The site on this archaeal DUF4258 domain-containing protein poses a mixed chemical problem. Charged and polar side chains lie among aromatic and aliphatic ones, across helices, strands and loops, so an antibody Fv has to cover the nonpolar surface without stranding the polar groups beside it. All structures and binding outcomes here come from computation, not experiment.

Target: MEIVESFHWQKKKKYRKNIEEYMIEHAIINSEHKKDLHHKNAVNATAKIPQTGKTLKVVFRKIGEQKIKLITAFYID

Starting Fv: VH: EVQLQQSGAELVRPGASVKLSCTASGFTITGQNMHWVKQRPEQGLEWIGRINLLYDFLEYDPSFQGKATITADTSSNTAYLELSSLTSEDTAVYYCTRMIYFDDIYKVYWGQGTSVTVSS VL: DIQMTQSPASLSASVGETVTITCRASGNVYFFLAWYQQKQGKSPQLLVYNAFSLADGVPSRFSGSGSGTQYSLKINSLQPEDFGSYYCQHVSLSGPVTFGGGTKLEVK

Here is the predicted structure of the unmutated complex.
């Protein structure tokens, strides 16, 4: 599966260095997907990250076969 | 209640193909990662692959490429495992399983298993 | 792809003993490791996830530990119902899900 970063996420990730790519991948692949209420045509996934003890939320959308666009990621607690 | 009901035991000849089914209740398989796992007699668990129909995600363990074909049908809420060119090494119990995180809680649901016996 | 090496392959113990089963990964699994119990003739059941977290209904005599590439399952004060097979599993990343080779825990 290919993950394409949004321009928004490219700017935000500079300030969120405690969010690593493997955490984002884990949430997308292994967690329940829910309709995102704040981003049009997007879904989110949440996962507890054992390394930080915090819950990560990842917002993304399907843009093709086995291809997603990563909109943003942040800890919700 | 989440349940995974698998098809009945199969007795098949070498060289044939078999298609196993796993029908879900209590949830819709669309957007779910549905996995298949093989267990040969007195042996460990071998992951075969997974399917998620929402974004066309289909992945196999390399050792099952060309042996296994995983499909799903949203209208019947059923996942399938097809095994081709059967040999004695394919004699096993085959499980379907739903492995998923609900926020901070990991849940794994197993079907009851389908026994496949390949004999001449 | 990450491979899981589980030890021991078999273990004999008596009721009331404490046992430890070890799983080593070929690369960092970032605590995304699960443990399963399988009784003969039954489907596997989740015991531990995220290396340390007990699944619902699992007795507190079970505990997980580890970091990096090495993880363990400890069973304190074995009960008769604890005999069976145990498997570790890595679930953390894209790519194949891999199981350890298993540990058969038998009554001495």
């Amino acid at each position: 599966m290919e993950i394409v970063e949004s321009f928004h996420w490219q700017k935000k990730k500079k300030y969120r260095k405690n969010i690593e790519e493997y955490m984002i991948e884990h949430a997308i692949i292994n967690s329940e997907h829910k309709k995102d209420l704040h981003h049009k045509n997007a879904v989110n996934a949440t996962a507890k990250i054992p390394q930080t003890g915090k819950t990560l939320k990842v917002v993304f959308r399907k843009i093709g076969e086995q291809k997603i666009k990563l909109i943003t990621a942040f800890y919700i607690d | 209640e989440v349940q995974l009901q698998q098809s009945g035991a199969e007795l098949v000849r070498p060289g044939a193909s078999v298609k196993l089914s796993c029908t879900a209740s209590g949830f819709t398989i669309t957007g779910q990662n549905m996995h298949w796992v093989k267990q040969r007699p007195e042996q460990g668990l071998e992951w075969i692959g997974r399917i998620n129909l929402l974004y066309d995600f289909l992945e196999y363990d390399p050792s099952f490429q060309g042996k296994a074909t995983i499909t799903a049908d949203t209208s019947s809420n059923t996942a399938y495992l097809e095994l081709s060119s059967l040999t004695s090494e394919d004699t096993a119990v085959y499980y379907c399983t739903r492995m998923i995180y609900f926020d901070d809680i990991y849940k794994v649901y197993w079907g009851q298993g389908t026994s496949v016996t390949v004999s001449s | 792809d990450i491979q899981m090496t589980q030890s021991p392959a078999s273990l004999s113990a008596s009721v009331g003993e404490t046992v430890t089963i070890t799983c080593r990964a070929s690369g960092n699994v970032y605590f995304f490791l699960a443990w399963y119990q399988q009784k003969q003739g039954k489907s596997p059941q989740l015991l531990v996830y995220n290396a340390f977290s007990l699944a619902d209904g699992v007795p507190s005599r079970f505990s997980g530990s580890g970091s990096g590439t090495q993880y363990s399952l400890k069973i304190n004060s074995l009960q008769p119902e604890d005999f069976g097979s145990y498997y570790c599993q890595h679930v953390s990343l894209s790519g194949p899900v891999t199981f350890g080779g298993g540990t058969k825990l038998e009554v001495k």

Numbering is sequential along each chain. Each round is compared with the parent, the best design up to that point.

## Round 1: heavy-chain 100

Heavy-chain I100→H replaces a CDR-H3 isoleucine that rests against target E32. Predicted binding is weaker, and the parent stays. The histidine touches target S31 and E32 and hydrogen-bonds to the E32 backbone, while heavy-chain D56 loses contact with target E65. Burying a more polar side chain may cost more than the new bond returns.

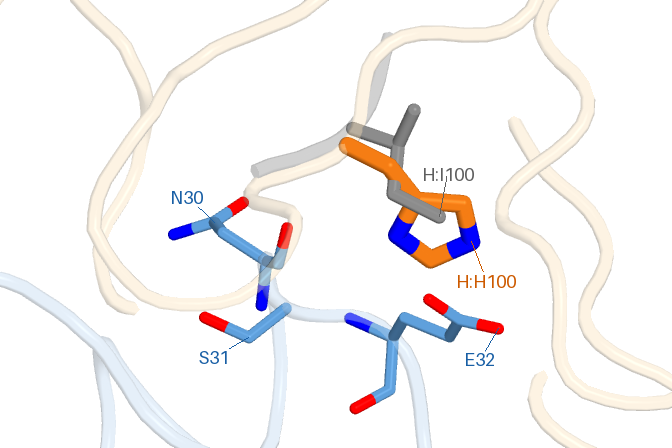
Heavy-chain I100→H beside target N30, S31 and E32, with the old side chain gray, the new one orange and target residues blue. In every panel, a dashed line is a polar contact in that particular model; the text counts only contacts that most of the models share.

## Round 2: heavy-chain 50, light-chain 30 and 32

This round combines heavy-chain R50→L with light-chain Y30→F/F32→H. R50 only grazes target I29 and N30. Y30 lies against target Y22 and makes a backbone hydrogen bond to Q51, and F32 contacts target Y22, H26 and P50.

Predicted binding is much weaker, and the swaps are dropped. The model cannot place the variant reliably, so there are no contacts to say which change is responsible.

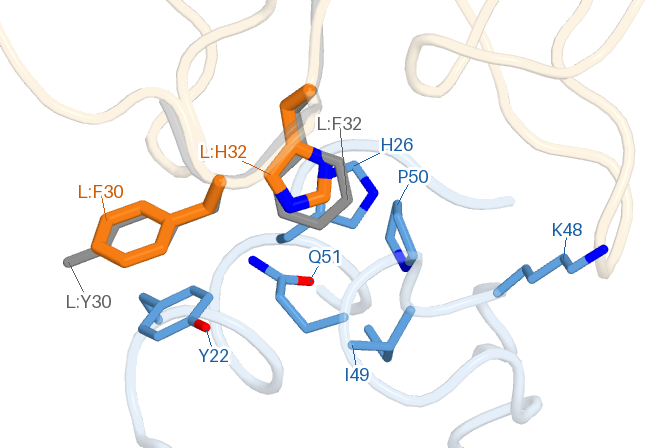
Light-chain Y30→F/F32→H with target Y22, H26, K48, I49, P50 and Q51.

## Round 3: heavy-chain 50 and 100, light-chain 32

Heavy-chain R50→P/I100→N and light-chain F32→G alter residues near target I29 and N30, on E32, and on the Y22/H26/P50 patch, respectively. The result is far weaker predicted binding, with no trustworthy pose, and the parent stands. Proline could distort a strand, asparagine is polar and glycine leaves a gap, but these possibilities cannot be separated.

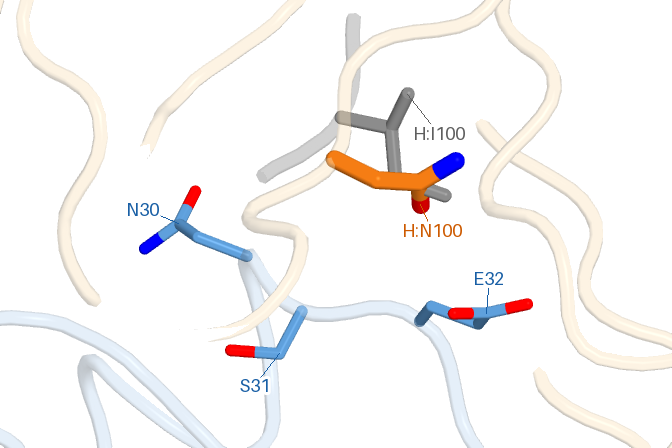
Heavy-chain I100→N with target N30, S31 and E32.

## Round 4: heavy-chain 103

Heavy-chain D103→M removes an aspartate that forms a salt bridge with target K34 and a hydrogen bond with T46. Predicted binding is essentially unchanged, and the swap is not kept. The methionine leans on target T46, and its backbone hydrogen-bonds to that of K48. Either these contacts compensate or the salt bridge is worth little, as is common for charge pairs exposed to water.

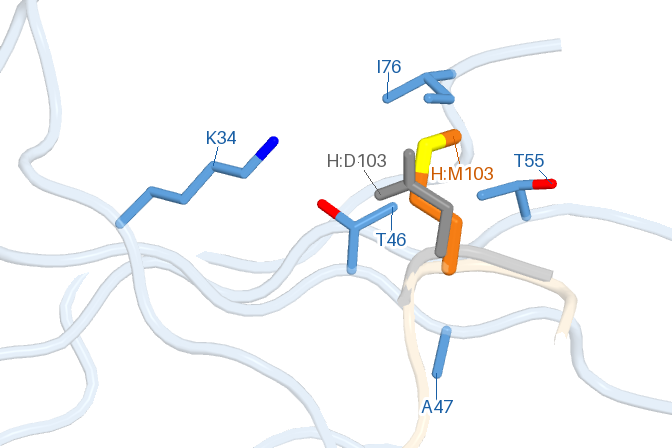
Heavy-chain D103→M among target K34, T46, A47, T55 and I76.

## Round 5: light-chain 93

In CDR-L3, light-chain L93→P replaces a leucine that touches target Y22. Predicted binding is stronger, and this variant becomes the parent. The proline keeps Y22 and adds E25 and H26 on the same target helix. Its compact ring probably sits closer to the helix face, and it may also hold the loop in a suitable shape.

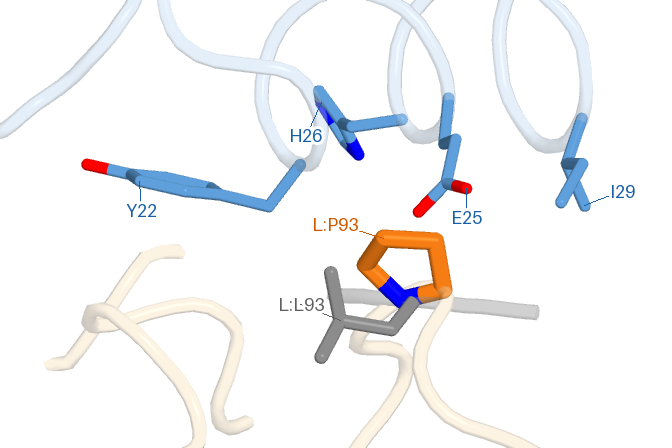
Light-chain L93→P with target Y22, E25, H26 and I29.

## Round 6: heavy-chain 56 and 101

The swaps are heavy-chain D56→H/Y101→D. D56 makes a salt bridge with target K62. Y101 lies against target H26, N30 and S31, and its backbone hydrogen-bonds to the backbones of N30 and E32.

The pair gives much weaker predicted binding and is discarded. No dependable pose emerges. Losing the salt bridge and putting a short acid in place of a well-packed ring are both plausible causes.

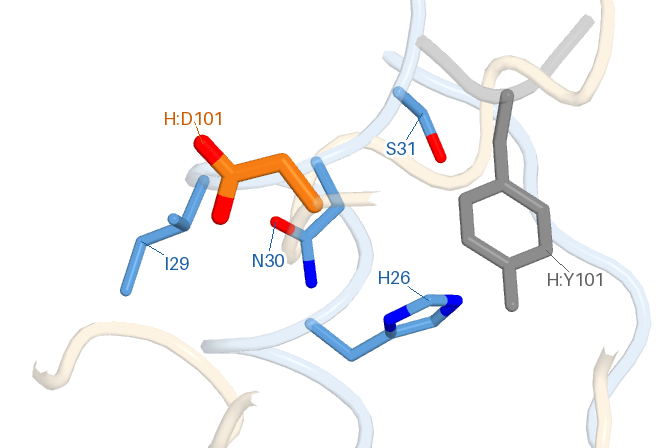
Heavy-chain Y101→D, laid onto the parent's pose, with target H26, I29, N30 and S31.

## Round 7: heavy-chain 101, light-chain 30 and 91

Here heavy-chain Y101→D comes with light-chain Y30→W/V91→L. Y101 sits on the target's H26 to E32 stretch, Y30 meets target Y22 and Q51, and V91 makes a backbone hydrogen bond to target N30. Predicted binding is far weaker, so the parent is retained.

W30 and L91 preserve their predecessors' contacts, but D101 trades the tyrosine's packing and backbone bonds for a hydrogen bond to target H26. The pose shifts, and heavy-chain L54 and Y55 lose their hydrogen bonds to target K62, H33 and Q66. The aspartate is the likeliest cause, although it is never tested alone.

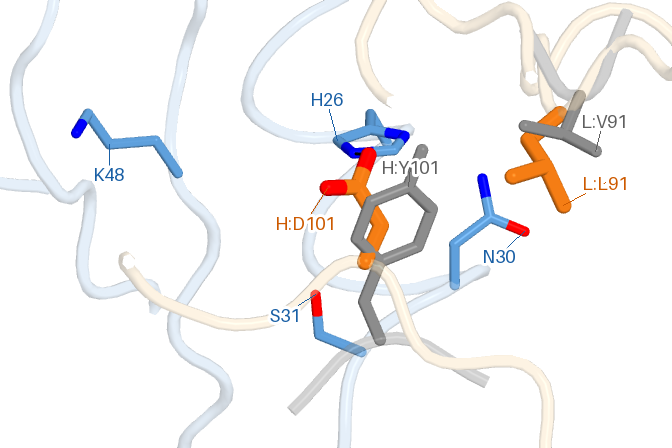
Heavy-chain Y101→D and light-chain V91→L with target H26, N30, S31 and K48.

## Round 8: heavy-chain 104

Heavy-chain D104→P changes a CDR-H3 residue that rests on target K48. This leaves predicted binding weaker, and the swap is set aside.

The proline makes no lasting target contact. Heavy-chain G31 and Q32 pick up target H33 and E32, but heavy-chain L54 and Y55 lose their hydrogen bonds to target K62, H33 and Q66. Proline may reshape the loop and tilt the Fv, besides removing an acid from beside a lysine.

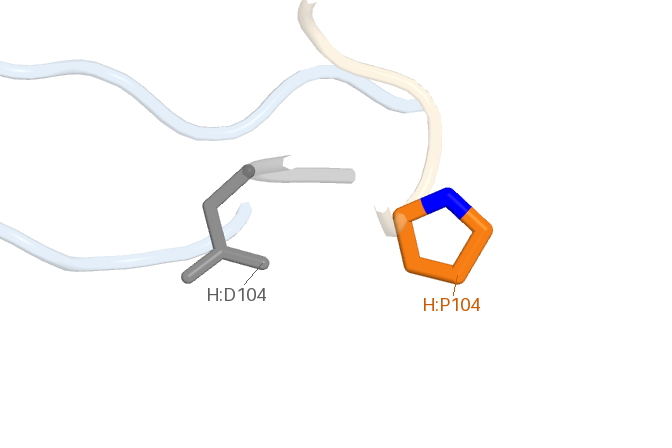
Heavy-chain D104→P, with the parent laid onto the new pose and no target residue close enough to draw.

## Round 9: heavy-chain 54, light-chain 31

Heavy-chain L54→W is paired with light-chain F31→G. L54 makes a backbone hydrogen bond to target K62, while F31 lies on target P50 and Q51. Predicted binding comes out stronger, and both swaps pass into the new parent.

W54 keeps the backbone bond and settles against target H33, V43, F60, K62 and I68. Neighbouring Y55 gives up target F60 but gains packing on I28 and a hydrogen bond to its backbone. Light-chain G31 hardly reaches P50. A broad indole filling a largely hydrophobic patch is the natural explanation, though neither swap is tested separately.

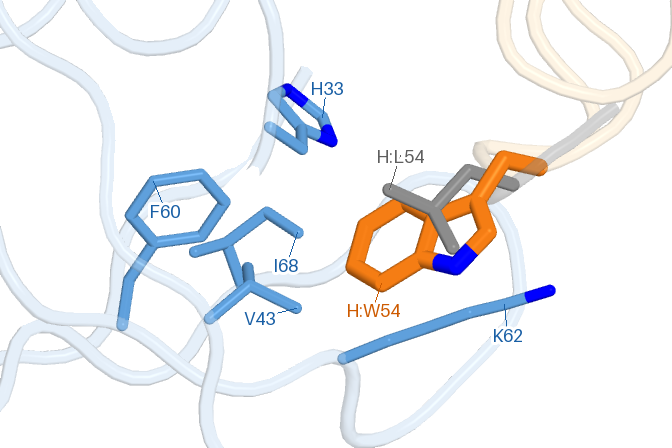
Heavy-chain L54→W with target H33, V43, F60, K62 and I68.

## Round 10: heavy-chain 32

Heavy-chain Q32→Y alters a CDR-H1 glutamine with no consistent target contact. Predicted binding holds level, and the parent stays. The tyrosine just brushes target E32, and heavy-chain I100 gains contact with target S31. The position seems too peripheral for the ring alone to add much.

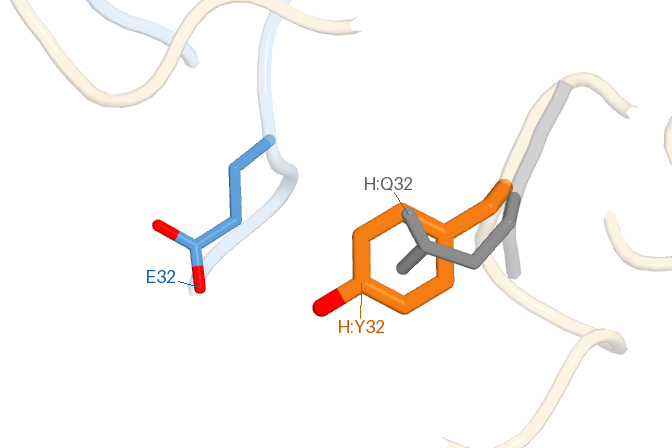
Heavy-chain Q32→Y near target E32.

## Round 11: heavy-chain 32 and 103, light-chain 32

Heavy-chain Q32→Y/D103→G joins light-chain F32→L. Q32 has no regular partner, D103 pairs with target K34, and F32 covers target Y22, H26 and P50. Together they give stronger predicted binding, and all three are carried forward.

Heavy-chain Y32 skims target E32, G103 barely meets target T46, A47 and K48, and light-chain L32 retains the phenylalanine's partners. Heavy-chain R50 now hydrogen-bonds to target N30, F57 reaches I29 and I100 reaches N30. Heavy-chain Y55 loses its I28 contacts and its hydrogen bond to H33.

Smaller side chains may let the Fv settle closer around target I29 and N30. Since Q32→Y alone is neutral, the gain probably involves the other swaps, but it cannot be divided between them.

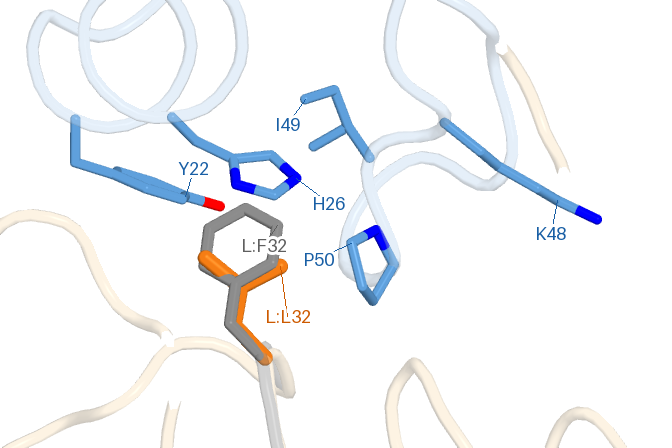
Light-chain F32→L with target Y22, H26, K48, I49 and P50.

## Round 12: heavy-chain 102

Heavy-chain F102→S removes a ring that lies on target E32. There is no clear change in predicted binding, and the swap is not adopted. The serine hydrogen-bonds to E32, and heavy-chain Y32 packs against that glutamate, which may make up for the lost ring. Elsewhere, heavy-chain F57 leaves target I29, and heavy-chain D56 comes near the like-charged target E65.

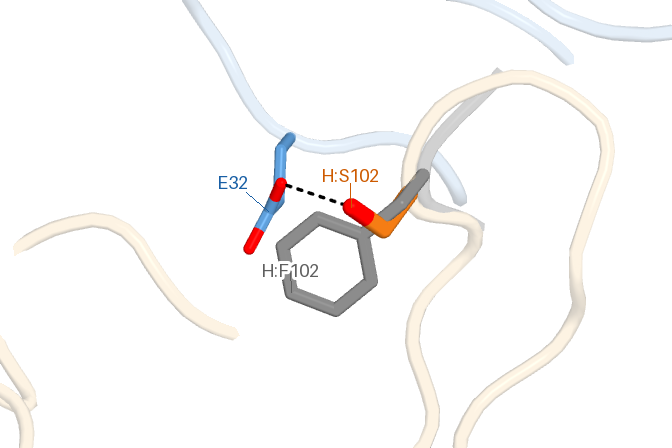
Heavy-chain F102→S beside target E32.

## Round 13: heavy-chain 101, light-chain 97

Heavy-chain Y101→H, at the tyrosine spanning target H26, N30, S31 and E32, comes with light-chain V97→L, which has no stable target contact. Predicted binding is about the same, so the parent continues.

H101 reproduces the tyrosine's packing and backbone bonds, L97 stays clear of the target, and heavy-chain I100 loses target N30. Set beside the aspartate variants, this suggests that position 101 needs a flat ring more than the tyrosine hydroxyl.

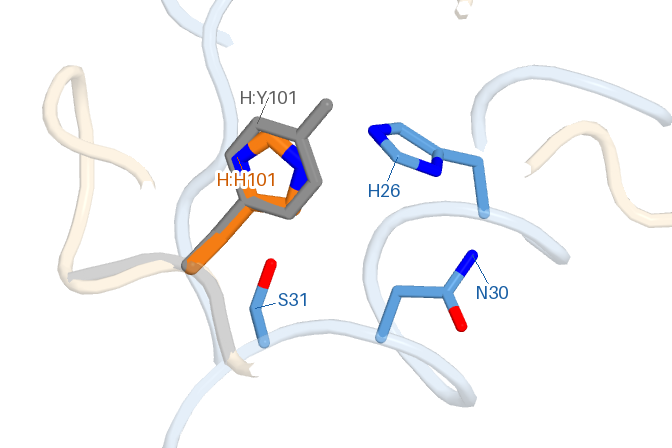
Heavy-chain Y101→H with target H26, N30 and S31.

## Round 14: heavy-chain 55 and 104, light-chain 93

This round makes heavy-chain Y55→K/D104→K and light-chain P93→S. Y55 touches target M1 and H33 and shares a backbone hydrogen bond with Q66. D104 rests on target K48 and hydrogen-bonds to T55, while P93 lies along target Y22, E25 and H26.

Predicted binding is much weaker, and the variant is rejected. Its pose is uncertain, but lysines near target K62 and K48 could be repelled, and serine would give up the proline's nonpolar surface.

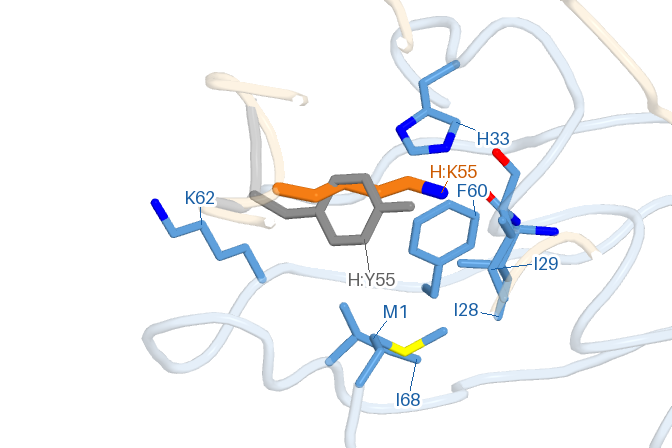
Heavy-chain Y55→K, laid onto the parent's pose, with target M1, I28, I29, H33, F60, K62 and I68.

## Round 15: heavy-chain 50 and 102, light-chain 30

Heavy-chain R50→K/F102→Y accompanies light-chain Y30→E. R50 hydrogen-bonds to target N30, F102 contacts target E32, and Y30 lies against target Y22. These swaps make predicted binding far weaker and are not kept. With no reliable pose, the cause stays open: lysine may miss the arginine's bond, the added hydroxyl may crowd its neighbours, or glutamate may suit Y22 poorly.

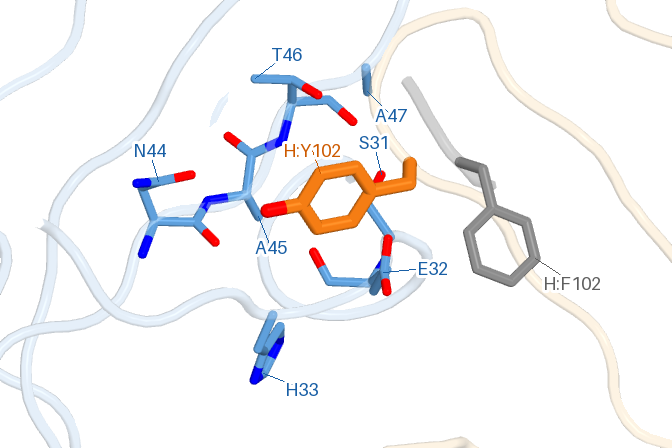
Heavy-chain F102→Y, laid onto the parent's pose, with target S31, E32, H33, N44, A45, T46 and A47.

## What the target wants

The best design is that of round 11, carrying heavy-chain Q32→Y/L54→W/D103→G and light-chain F31→G/F32→L/L93→P. Its predicted binding is much stronger than that of the starting Fv, and its interface is modelled with confidence.

Final Fv: VH: EVQLQQSGAELVRPGASVKLSCTASGFTITGYNMHWVKQRPEQGLEWIGRINLWYDFLEYDPSFQGKATITADTSSNTAYLELSSLTSEDTAVYYCTRMIYFGDIYKVYWGQGTSVTVSS VL: DIQMTQSPASLSASVGETVTITCRASGNVYGLLAWYQQKQGKSPQLLVYNAFSLADGVPSRFSGSGSGTQYSLKINSLQPEDFGSYYCQHVSPSGPVTFGGGTKLEVK

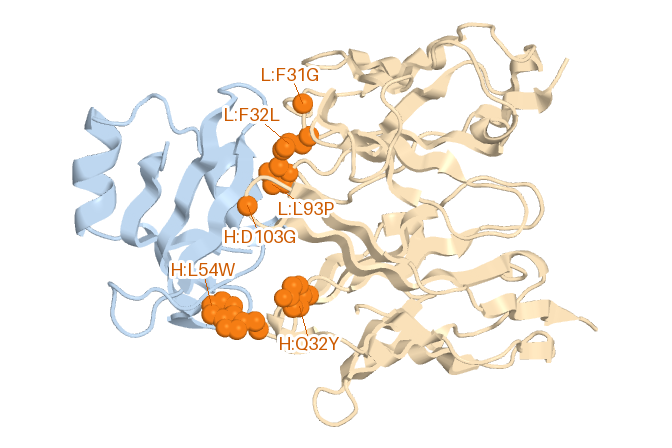
The final complex, with the target pale blue, the Fv pale orange and side chains that differ from the start as orange spheres.

The predictions favor nonpolar cover on two target patches. One, around H33, V43 and F60, takes a large aromatic, heavy-chain W54, flanked by Y55 and by D56 pairing with target K62. The other, around Y22, H26 and P50, takes light-chain Y30, L32 and P93. The proline is the only gain traced to a single swap.

Between the patches, the target's I29 to E32 stretch is held by hydrogen bonds from heavy-chain N33 and R50 and from the backbones of heavy-chain Y101 and light-chain V91. Here the predictions favor a ring at heavy-chain 101, tyrosine or histidine, and isoleucine over histidine at 100. Heavy-chain 32, 102 and 103 and light-chain 31 appear more forgiving, and the salt bridge to target K34 seems dispensable.

The predictions argue against proline at heavy-chain 104, where aspartate meets target K48 and T55. They also caution against aspartate at heavy-chain 101, lysines near the target's own, and replacing heavy-chain R50 or light-chain Y30, although those changes are seen only alongside other swaps.